Interviewer: The target is the transcriptional regulatory protein RprY from Bacteroidota, possibly just one domain of it.

Target sequence: MKSLSKLSPKENELLRLLALHENDLMPRDLALNKIWKDDNYFTSRSMDVYIAKLRKYLKDDERVEIVNIHGEGFRLITNREDEYI

Starting minibinder: SKEEIIQKIKEIKEENEEEAKNIPLFRLMLASIRSTPPSERSKYADELFAVIRVLIRHLARKEPELAKELKKVYDKAFQ

A model of the two together, with the target as the first chain:
């Protein structure tokens, strides 16, 4: 299934928060507390699953990447310095 | 005004369905807007405007005429 016609609630909440922090750090604890209402091992693993789903949706967009900032959170990069010519 | 920009984005999606399929970030941002119920759009207003901003920025690289149109609506909604 293409799955892009509708995002699950967690996928959508996470994507919107990443967009709010476009090209900047989205802190892990901020996202867990805002979206999952709890910051623990299990919610952190759940968030990683949704990050992977968002990465899959974006895998063919060479100018866009969700990067893991080790121990701190994630960053939605939308302005990679790819050659535009 | 916020409702106006959301409506304009829906119109752009309908008019540009084929191009949207070929631009993953644009497609994902549209899916985000579509997946946000109208009853909750004011609750998530800042986040939705951020999604729209990302969409405009990406469109400017690929579809500059559409980006100009959407930016006009976006600027009116925030002014």
């Amino acid at each position: 299934m293409k799955s892009l016609s509708k995002l699950s609630p967690k996928e959508n909440e996470l994507l919107r928060l990443l967009a709010l922090h476009e090209n900047d750090l989205m802190p892990r604890d901020l996202a867990l507390n805002k979206i999952w209402k709890d910051d623990n091992y299990f919610t952190s693993r759940s968030m990683d699953v949704y990050i992977a789903k968002l990465r899959k949706y974006l895998k063919d967009d060479e100018r866009v990447e969700i990067v893991n900032i080790h121990g701190e959170g994630f960053r939605l990069i939308t302005n990679r310095e790819d050659e535009y010519i | 005004s916020k409702e106006e920009i959301i409506q304009k984005i829906k119109e752009i999606k309908e008019e540009n369905e084929e191009e949207a399929k070929n631009i993953p970030l644009f497609r994902l941002m549209l899916a985000s807007i579509r997946s946000t119920p109208p009853s909750e759009r004011s609750k998530y207003a800042d986040e939705l405007f951020a999604v729209i901003r990302v969409l405009i920025r990406h469109l400017a690289r690929k579809e500059p005429e559409l980006a100009k149109e959407l930016k006009k609506v976006y600027d009116k909604a925030f002014q």

Designer: Every structure and binding outcome here is computed, and none is measured.

Interviewer: The first candidate swaps the binder's serine 35 to glycine, glutamate 47 to isoleucine, arginine 53 to leucine and arginine 57 to tyrosine. What happens to binding?

Designer: It is predicted to become far weaker, with no reliable docking arrangement. In the starting design, Ser35 hydrogen-bonds to the target's Leu7 backbone, Glu47 forms salt bridges with its Arg16 and Lys34, and Arg57 pairs with its Glu22. These side chains all go at once, so I can't single one out.

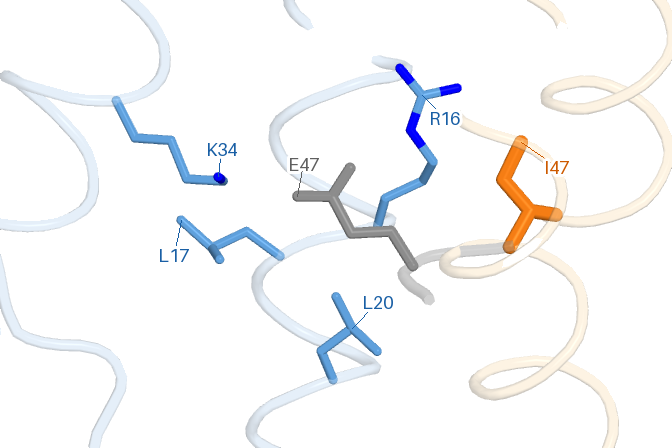
Glutamate 47 to isoleucine near the target's Arg16, Leu17, Leu20 and Lys34, with the old side chain gray, the new one orange and target residues blue. Each close-up shows one of several predicted models, with close polar atoms joined by dashes; some don't hold up in repeat predictions, and the text doesn't count them.

Interviewer: How would you describe the impact of glutamate 17 to isoleucine, serine 32 to alanine, arginine 34 to lysine and proline 38 to glutamate?

Designer: Positive, the model suggests, and this becomes the incumbent. Ala32 gives up serine's hydrogen bonding to the target's Asn12, and Lys34 no longer rests on the target's Ser5. Positions 17 and 38 make no lasting contact. The binder's Glu40 gains a salt bridge with the target's Arg16, but the contacts don't reveal which swap helps.

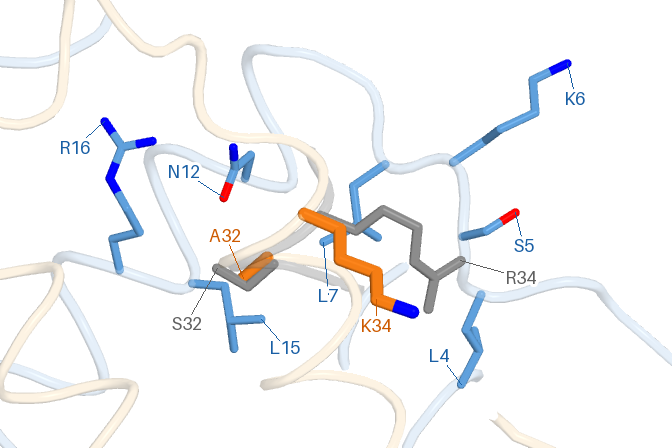
Serine 32 to alanine and arginine 34 to lysine, near target residues including Ser5, Leu7, Asn12 and Leu15.

Interviewer: Is affinity likely to rise or fall with glutamate 47 to arginine, leucine 48 to glycine, alanine 50 to glutamate and valine 51 to isoleucine?

Designer: It is expected to fall sharply, and no dependable pose emerges. In the incumbent, Glu47 and Val51 lie against the target's Arg16, and Ala50 against its Ala19 and Leu20. Arg47 could repel Arg16, Glu50 brings charge to a nonpolar patch, and glycine may loosen the binder's fourth helix.

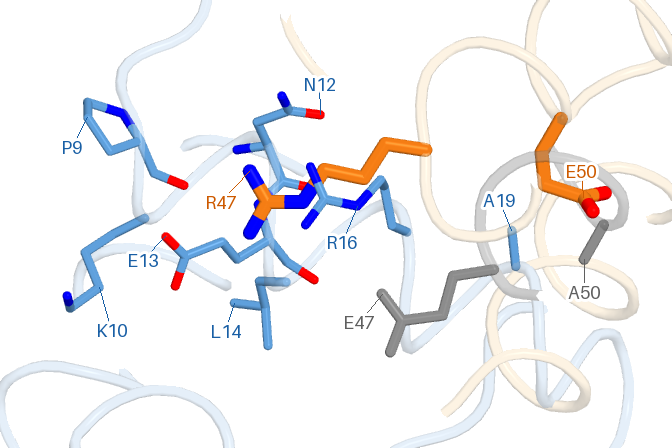
Glutamate 47 to arginine and alanine 50 to glutamate, overlaid on the earlier pose near the target's Glu13, Arg16 and Ala19.

Interviewer: Suppose we make proline 24 to glutamate, leucine 25 to arginine, leucine 48 to phenylalanine and valine 54 to isoleucine. Is it a poorer binder?

Designer: Yes, a much poorer one by prediction, with no trustworthy placement. The binder's Pro24 sits against the target's Leu58, Asp60 and Asp61, while Leu25 nestles against Leu58, Val64 and Thr78. Glutamate beside aspartates and arginine in a greasy site both look unfavorable, though neither is tested alone.

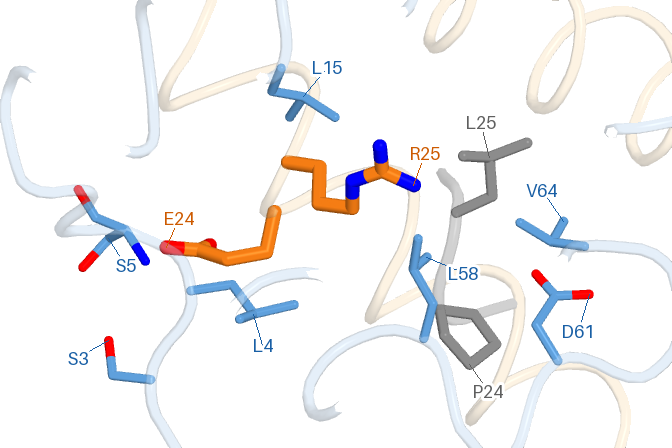
Leucine 25 to arginine and proline 24 to glutamate, overlaid on the earlier pose near the target's Leu58, Asp61 and Val64.

Interviewer: Does aspartate 46 to asparagine cost affinity?

Designer: No, predicted affinity is about the same, and the incumbent stays. Either side chain only grazes the target's Leu20, so the charge seems to matter little in this design.

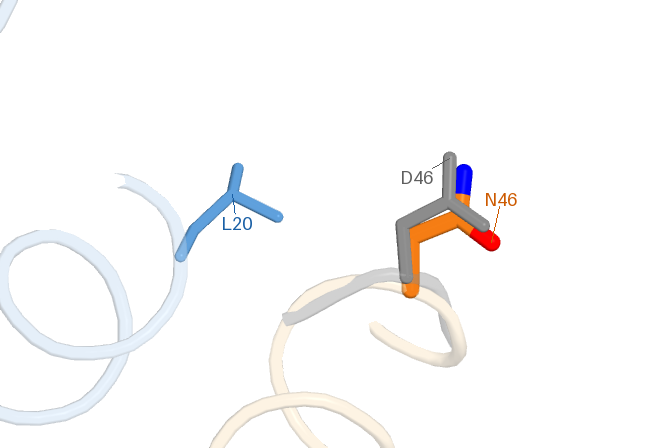
Aspartate 46 to asparagine beside the target's Leu20.

Interviewer: What consequence does glutamate 47 to leucine have?

Designer: Modelled binding becomes stronger, and the swap is carried forward. Glu47 has salt bridges with the target's Arg16 and Lys34, whereas leucine simply lies against Arg16. Meanwhile, the binder's Asp46 pairs with Arg16, and its Lys43 with the target's Glu13. My inference is that leucine suits the hydrocarbon stretch of arginine, while neighbors handle the charges.

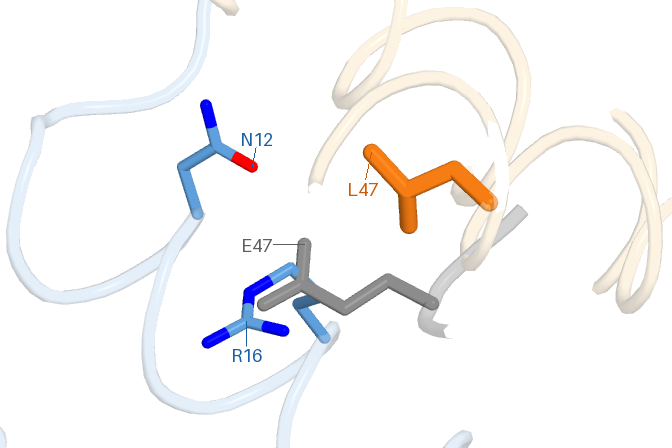
Glutamate 47 to leucine, with the old binder overlaid on the new pose, near the target's Asn12 and Arg16.

Interviewer: And the impact of alanine 45 to leucine?

Designer: Favorable, according to the prediction, so this is the new incumbent. Neither residue holds a contact with the target, and the only addition is the binder's Lys43 leaning on the target's Glu13. Leucine might steady the binder's own fold, but that is conjecture.

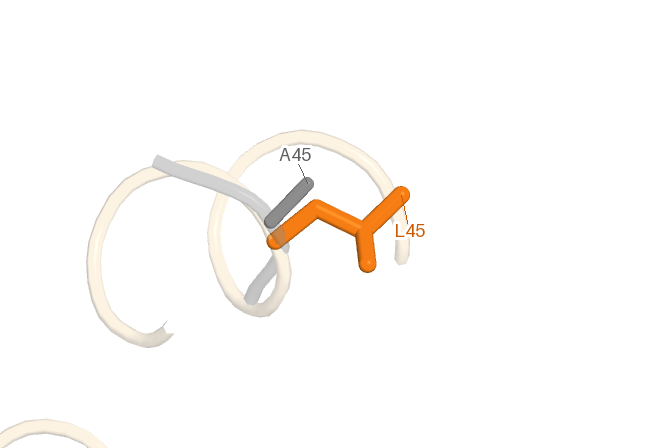
Alanine 45 to leucine, with no target residue close enough to draw.

Interviewer: Would taking leucine 47 back to glutamate gain or lose affinity?

Designer: It is predicted to lose a great deal. Glu47 recovers its salt bridges with the target's Arg16 and Lys34, but the binder's Lys43 lets go of the target's Glu13. Charged groups pay to shed water, and these bridges may not repay that cost.

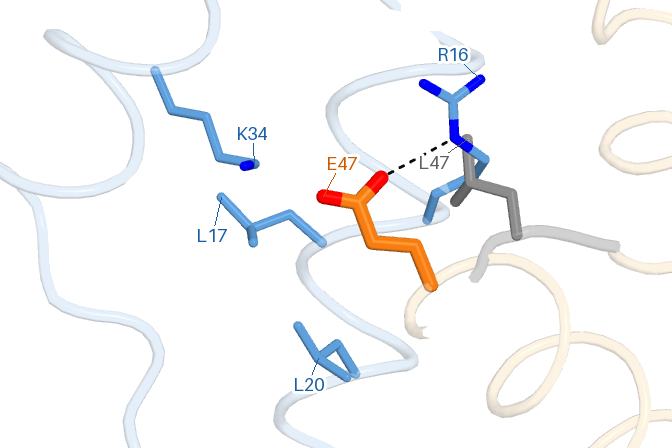
Leucine 47 to glutamate, with the old binder overlaid on the new pose, near the target's Arg16, Leu17, Leu20 and Lys34.

Interviewer: Imagine isoleucine 23 to tyrosine, proline 24 to tyrosine, alanine 32 to histidine and serine 35 to tyrosine. Would binding suffer?

Designer: Yes, severely in the model, which finds no convincing complex. In the incumbent, Ile23 and Pro24 lie by the target's Asp61, Ala32's backbone hydrogen-bonds to its Asn12, and Ser35 fits against its Leu7. Rings may be too bulky for such close approaches, though the blame can't be divided.

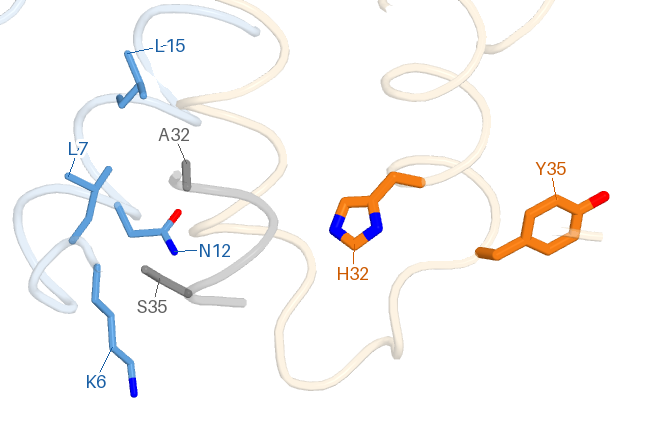
Serine 35 to tyrosine and alanine 32 to histidine, overlaid on the earlier pose near the target's Lys6, Leu7, Asn12 and Leu15.

Interviewer: Does the leucine 47 to aspartate variant lose affinity?

Designer: Yes, the computed loss is large. Asp47 still touches the target's Arg16 but forms no salt bridge, and the pairing of the binder's Lys43 with the target's Glu13 disappears again. Both acids fare worse than leucine, which suggests a preference for a nonpolar side chain here.

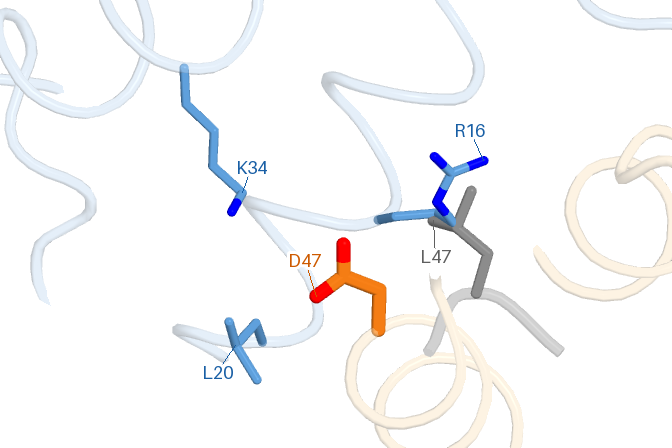
Leucine 47 to aspartate, with the old binder overlaid on the new pose, near the target's Arg16, Leu20 and Lys34.

Interviewer: What follows from lysine 8 to glutamate, alanine 31 to serine, leucine 45 to glutamate and leucine 47 to glutamate?

Designer: Predicted binding becomes much weaker. The pose shifts, Ser31 only skims the target's Leu4 where alanine sat against it, and the binder's Ala32 and Thr36 lose their hydrogen bonds to the target's Asn12. Positions 8 and 45 stay off the interface. Glu47 is damaging alone, so the others' share is unclear.

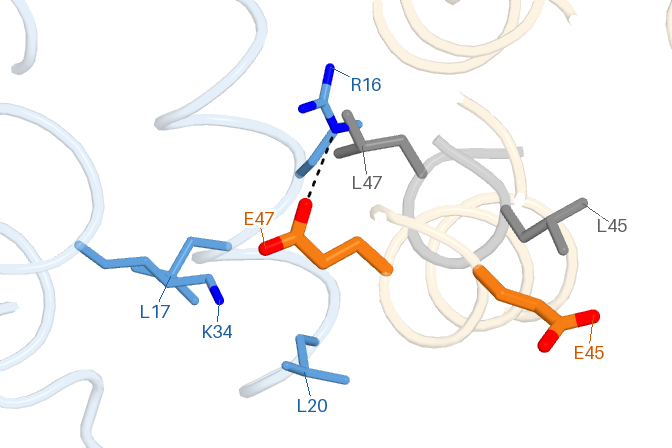
Leucine 47 to glutamate and leucine 45 to glutamate, with the old binder overlaid on the new pose, and the target's Arg16, Leu17, Leu20 and Lys34.

Interviewer: How do you rate threonine 36 to isoleucine?

Designer: Negative for predicted binding. Thr36, in a binder loop, hydrogen-bonds to the target's Asn12, and isoleucine, lacking a hydroxyl, merely brushes it. The binder's Met29 also leaves the target's Leu15. New contacts with Tyr84 and Ile85 in the target's tail apparently don't compensate.

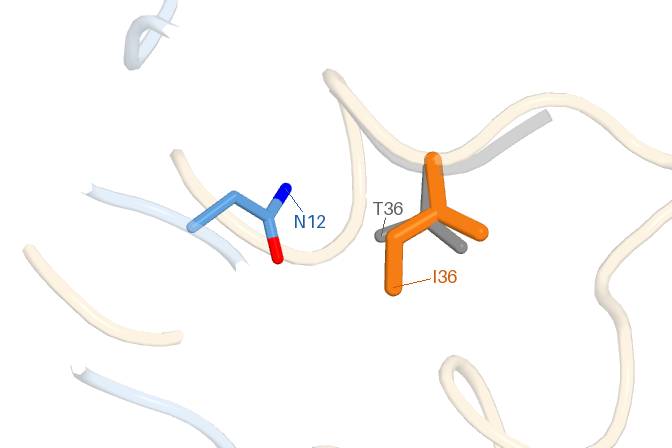
Threonine 36 to isoleucine beside the target's Asn12.

Interviewer: Assess alanine 32 to glutamate, threonine 36 to valine, leucine 47 to methionine and arginine 57 to glutamate. Gain or loss?

Designer: A heavy predicted loss, without a credible pose. The incumbent's Arg57 pairs with the target's Glu22 and hydrogen-bonds to its Thr78, so glutamate there would put acid against acid. Valine also removes the hydroxyl that reaches the target's Asn12. Either could contribute, as could the other swaps.

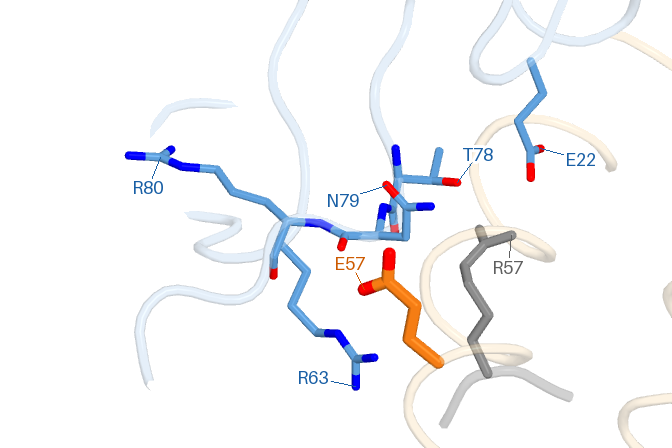
Arginine 57 to glutamate, overlaid on the earlier pose near target residues including Glu22, Arg63 and Thr78.

Interviewer: With leucine 28 to glutamate, would we have a poorer binder?

Designer: Yes, far poorer as modelled, and the binder no longer finds a definite position. Leu28, on its third helix, fills a hydrophobic pocket formed by the target's Leu4, Leu7, Leu15, Tyr57 and Leu58. Burying a charge there is probably very costly. This swap alone is enough, which marks Leu28 as an anchor.

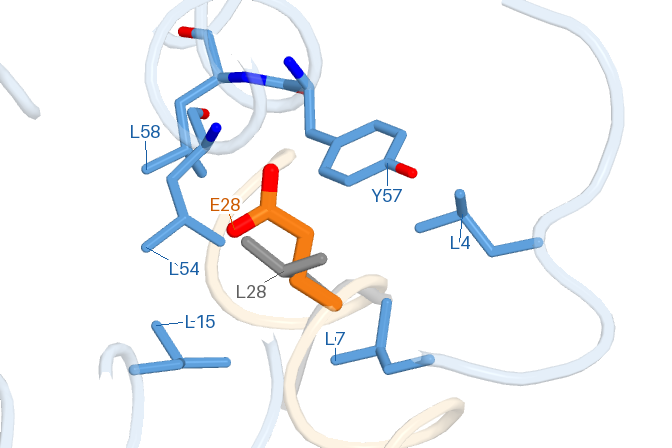
Leucine 28 to glutamate, overlaid on the earlier pose among the target's Leu4, Leu7, Leu15, Leu54, Tyr57 and Leu58.

Interviewer: Is any affinity lost with lysine 13 to leucine?

Designer: Yes, a lot, the prediction says. This binder loop position has no steady contact with the target either way. The binder's Arg57 loses a hydrogen bond to the target's Thr78 backbone, but that hardly explains so large a drop.

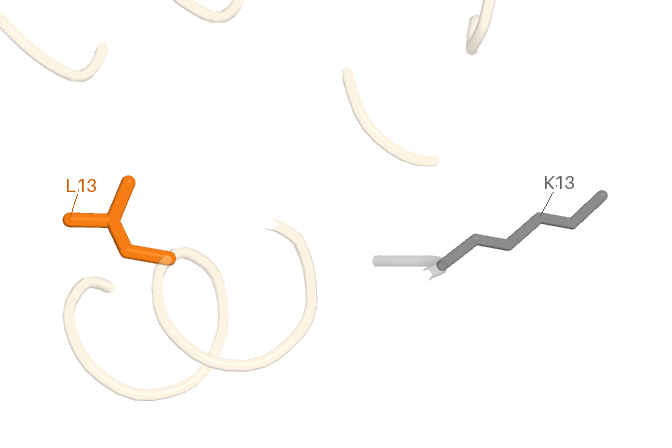
Lysine 13 to leucine, with the old binder overlaid on the new pose and no target residue close enough to draw.

Interviewer: What does alanine 50 to threonine do to binding?

Designer: It is computed to weaken. Threonine presses on the target's Ala19, which alanine only just reaches, while the binder's Arg53 stops resting on the target's Glu22. The branched side chain may crowd this spot, and it is also less suited to a helix.

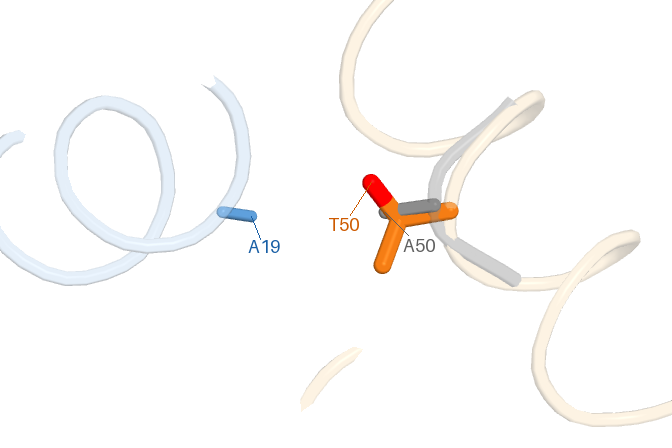
Alanine 50 to threonine beside the target's Ala19.

Interviewer: What impact would alanine 31 to valine, aspartate 46 to tyrosine, arginine 57 to leucine and arginine 61 to tyrosine have?

Designer: Strongly negative, by prediction, with the docking left uncertain. The swaps remove Asp46's salt bridge to the target's Arg16 and Arg57's links to its Glu22 and Thr78, and add bulk beside its Leu4. Replacing Arg61 might ease repulsion from the target's Arg63, but any benefit is hidden.

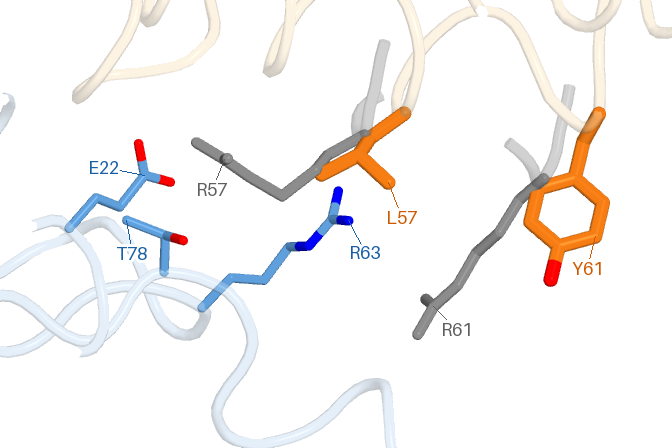
Arginine 57 to leucine and arginine 61 to tyrosine, near the target's Glu22, Arg63 and Thr78.

Interviewer: Which design comes out best overall?

Designer: The incumbent, with a confidently modelled interface and far better predicted binding than the start. It carries glutamate 17 to isoleucine, serine 32 to alanine, arginine 34 to lysine, proline 38 to glutamate, alanine 45 to leucine and glutamate 47 to leucine.

Final sequence: SKEEIIQKIKEIKEENIEEAKNIPLFRLMLAAIKSTPESERSKYLDLLFAVIRVLIRHLARKEPELAKELKKVYDKAFQ

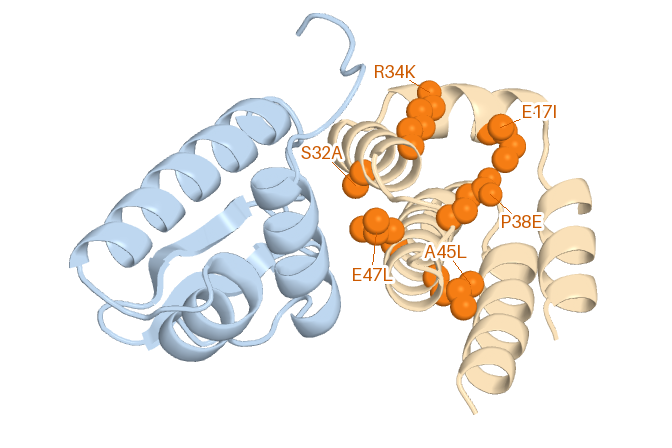
The whole final complex, with the target pale blue, the binder pale orange and side chains that differ from the start as orange spheres.

Interviewer: So what does this target want from a binder?

Designer: The predictions favor a hydrophobic anchor, the binder's Leu28, in the pocket lined by the target's Leu7, Leu15 and Leu58, flanked by the binder's Leu25 and Met29. They favor leucine at binder position 47 against the target's Arg16, a hydroxyl at 36 for its Asn12, and little alanine at 50 by its Ala19. Leu45 helps without touching the target.

The best model also keeps small residues at binder positions 31, 32 and 35, with Lys43 facing the target's Glu13 and Arg53 and Arg57 facing its Glu22, though no single swap tests these. Avoid charge in the pocket and acids at 47, even when they offer salt bridges. Be wary of bulk near the target's Leu7 and Asn12, and don't assume that a position away from the interface, like the binder's Lys13, is free to change.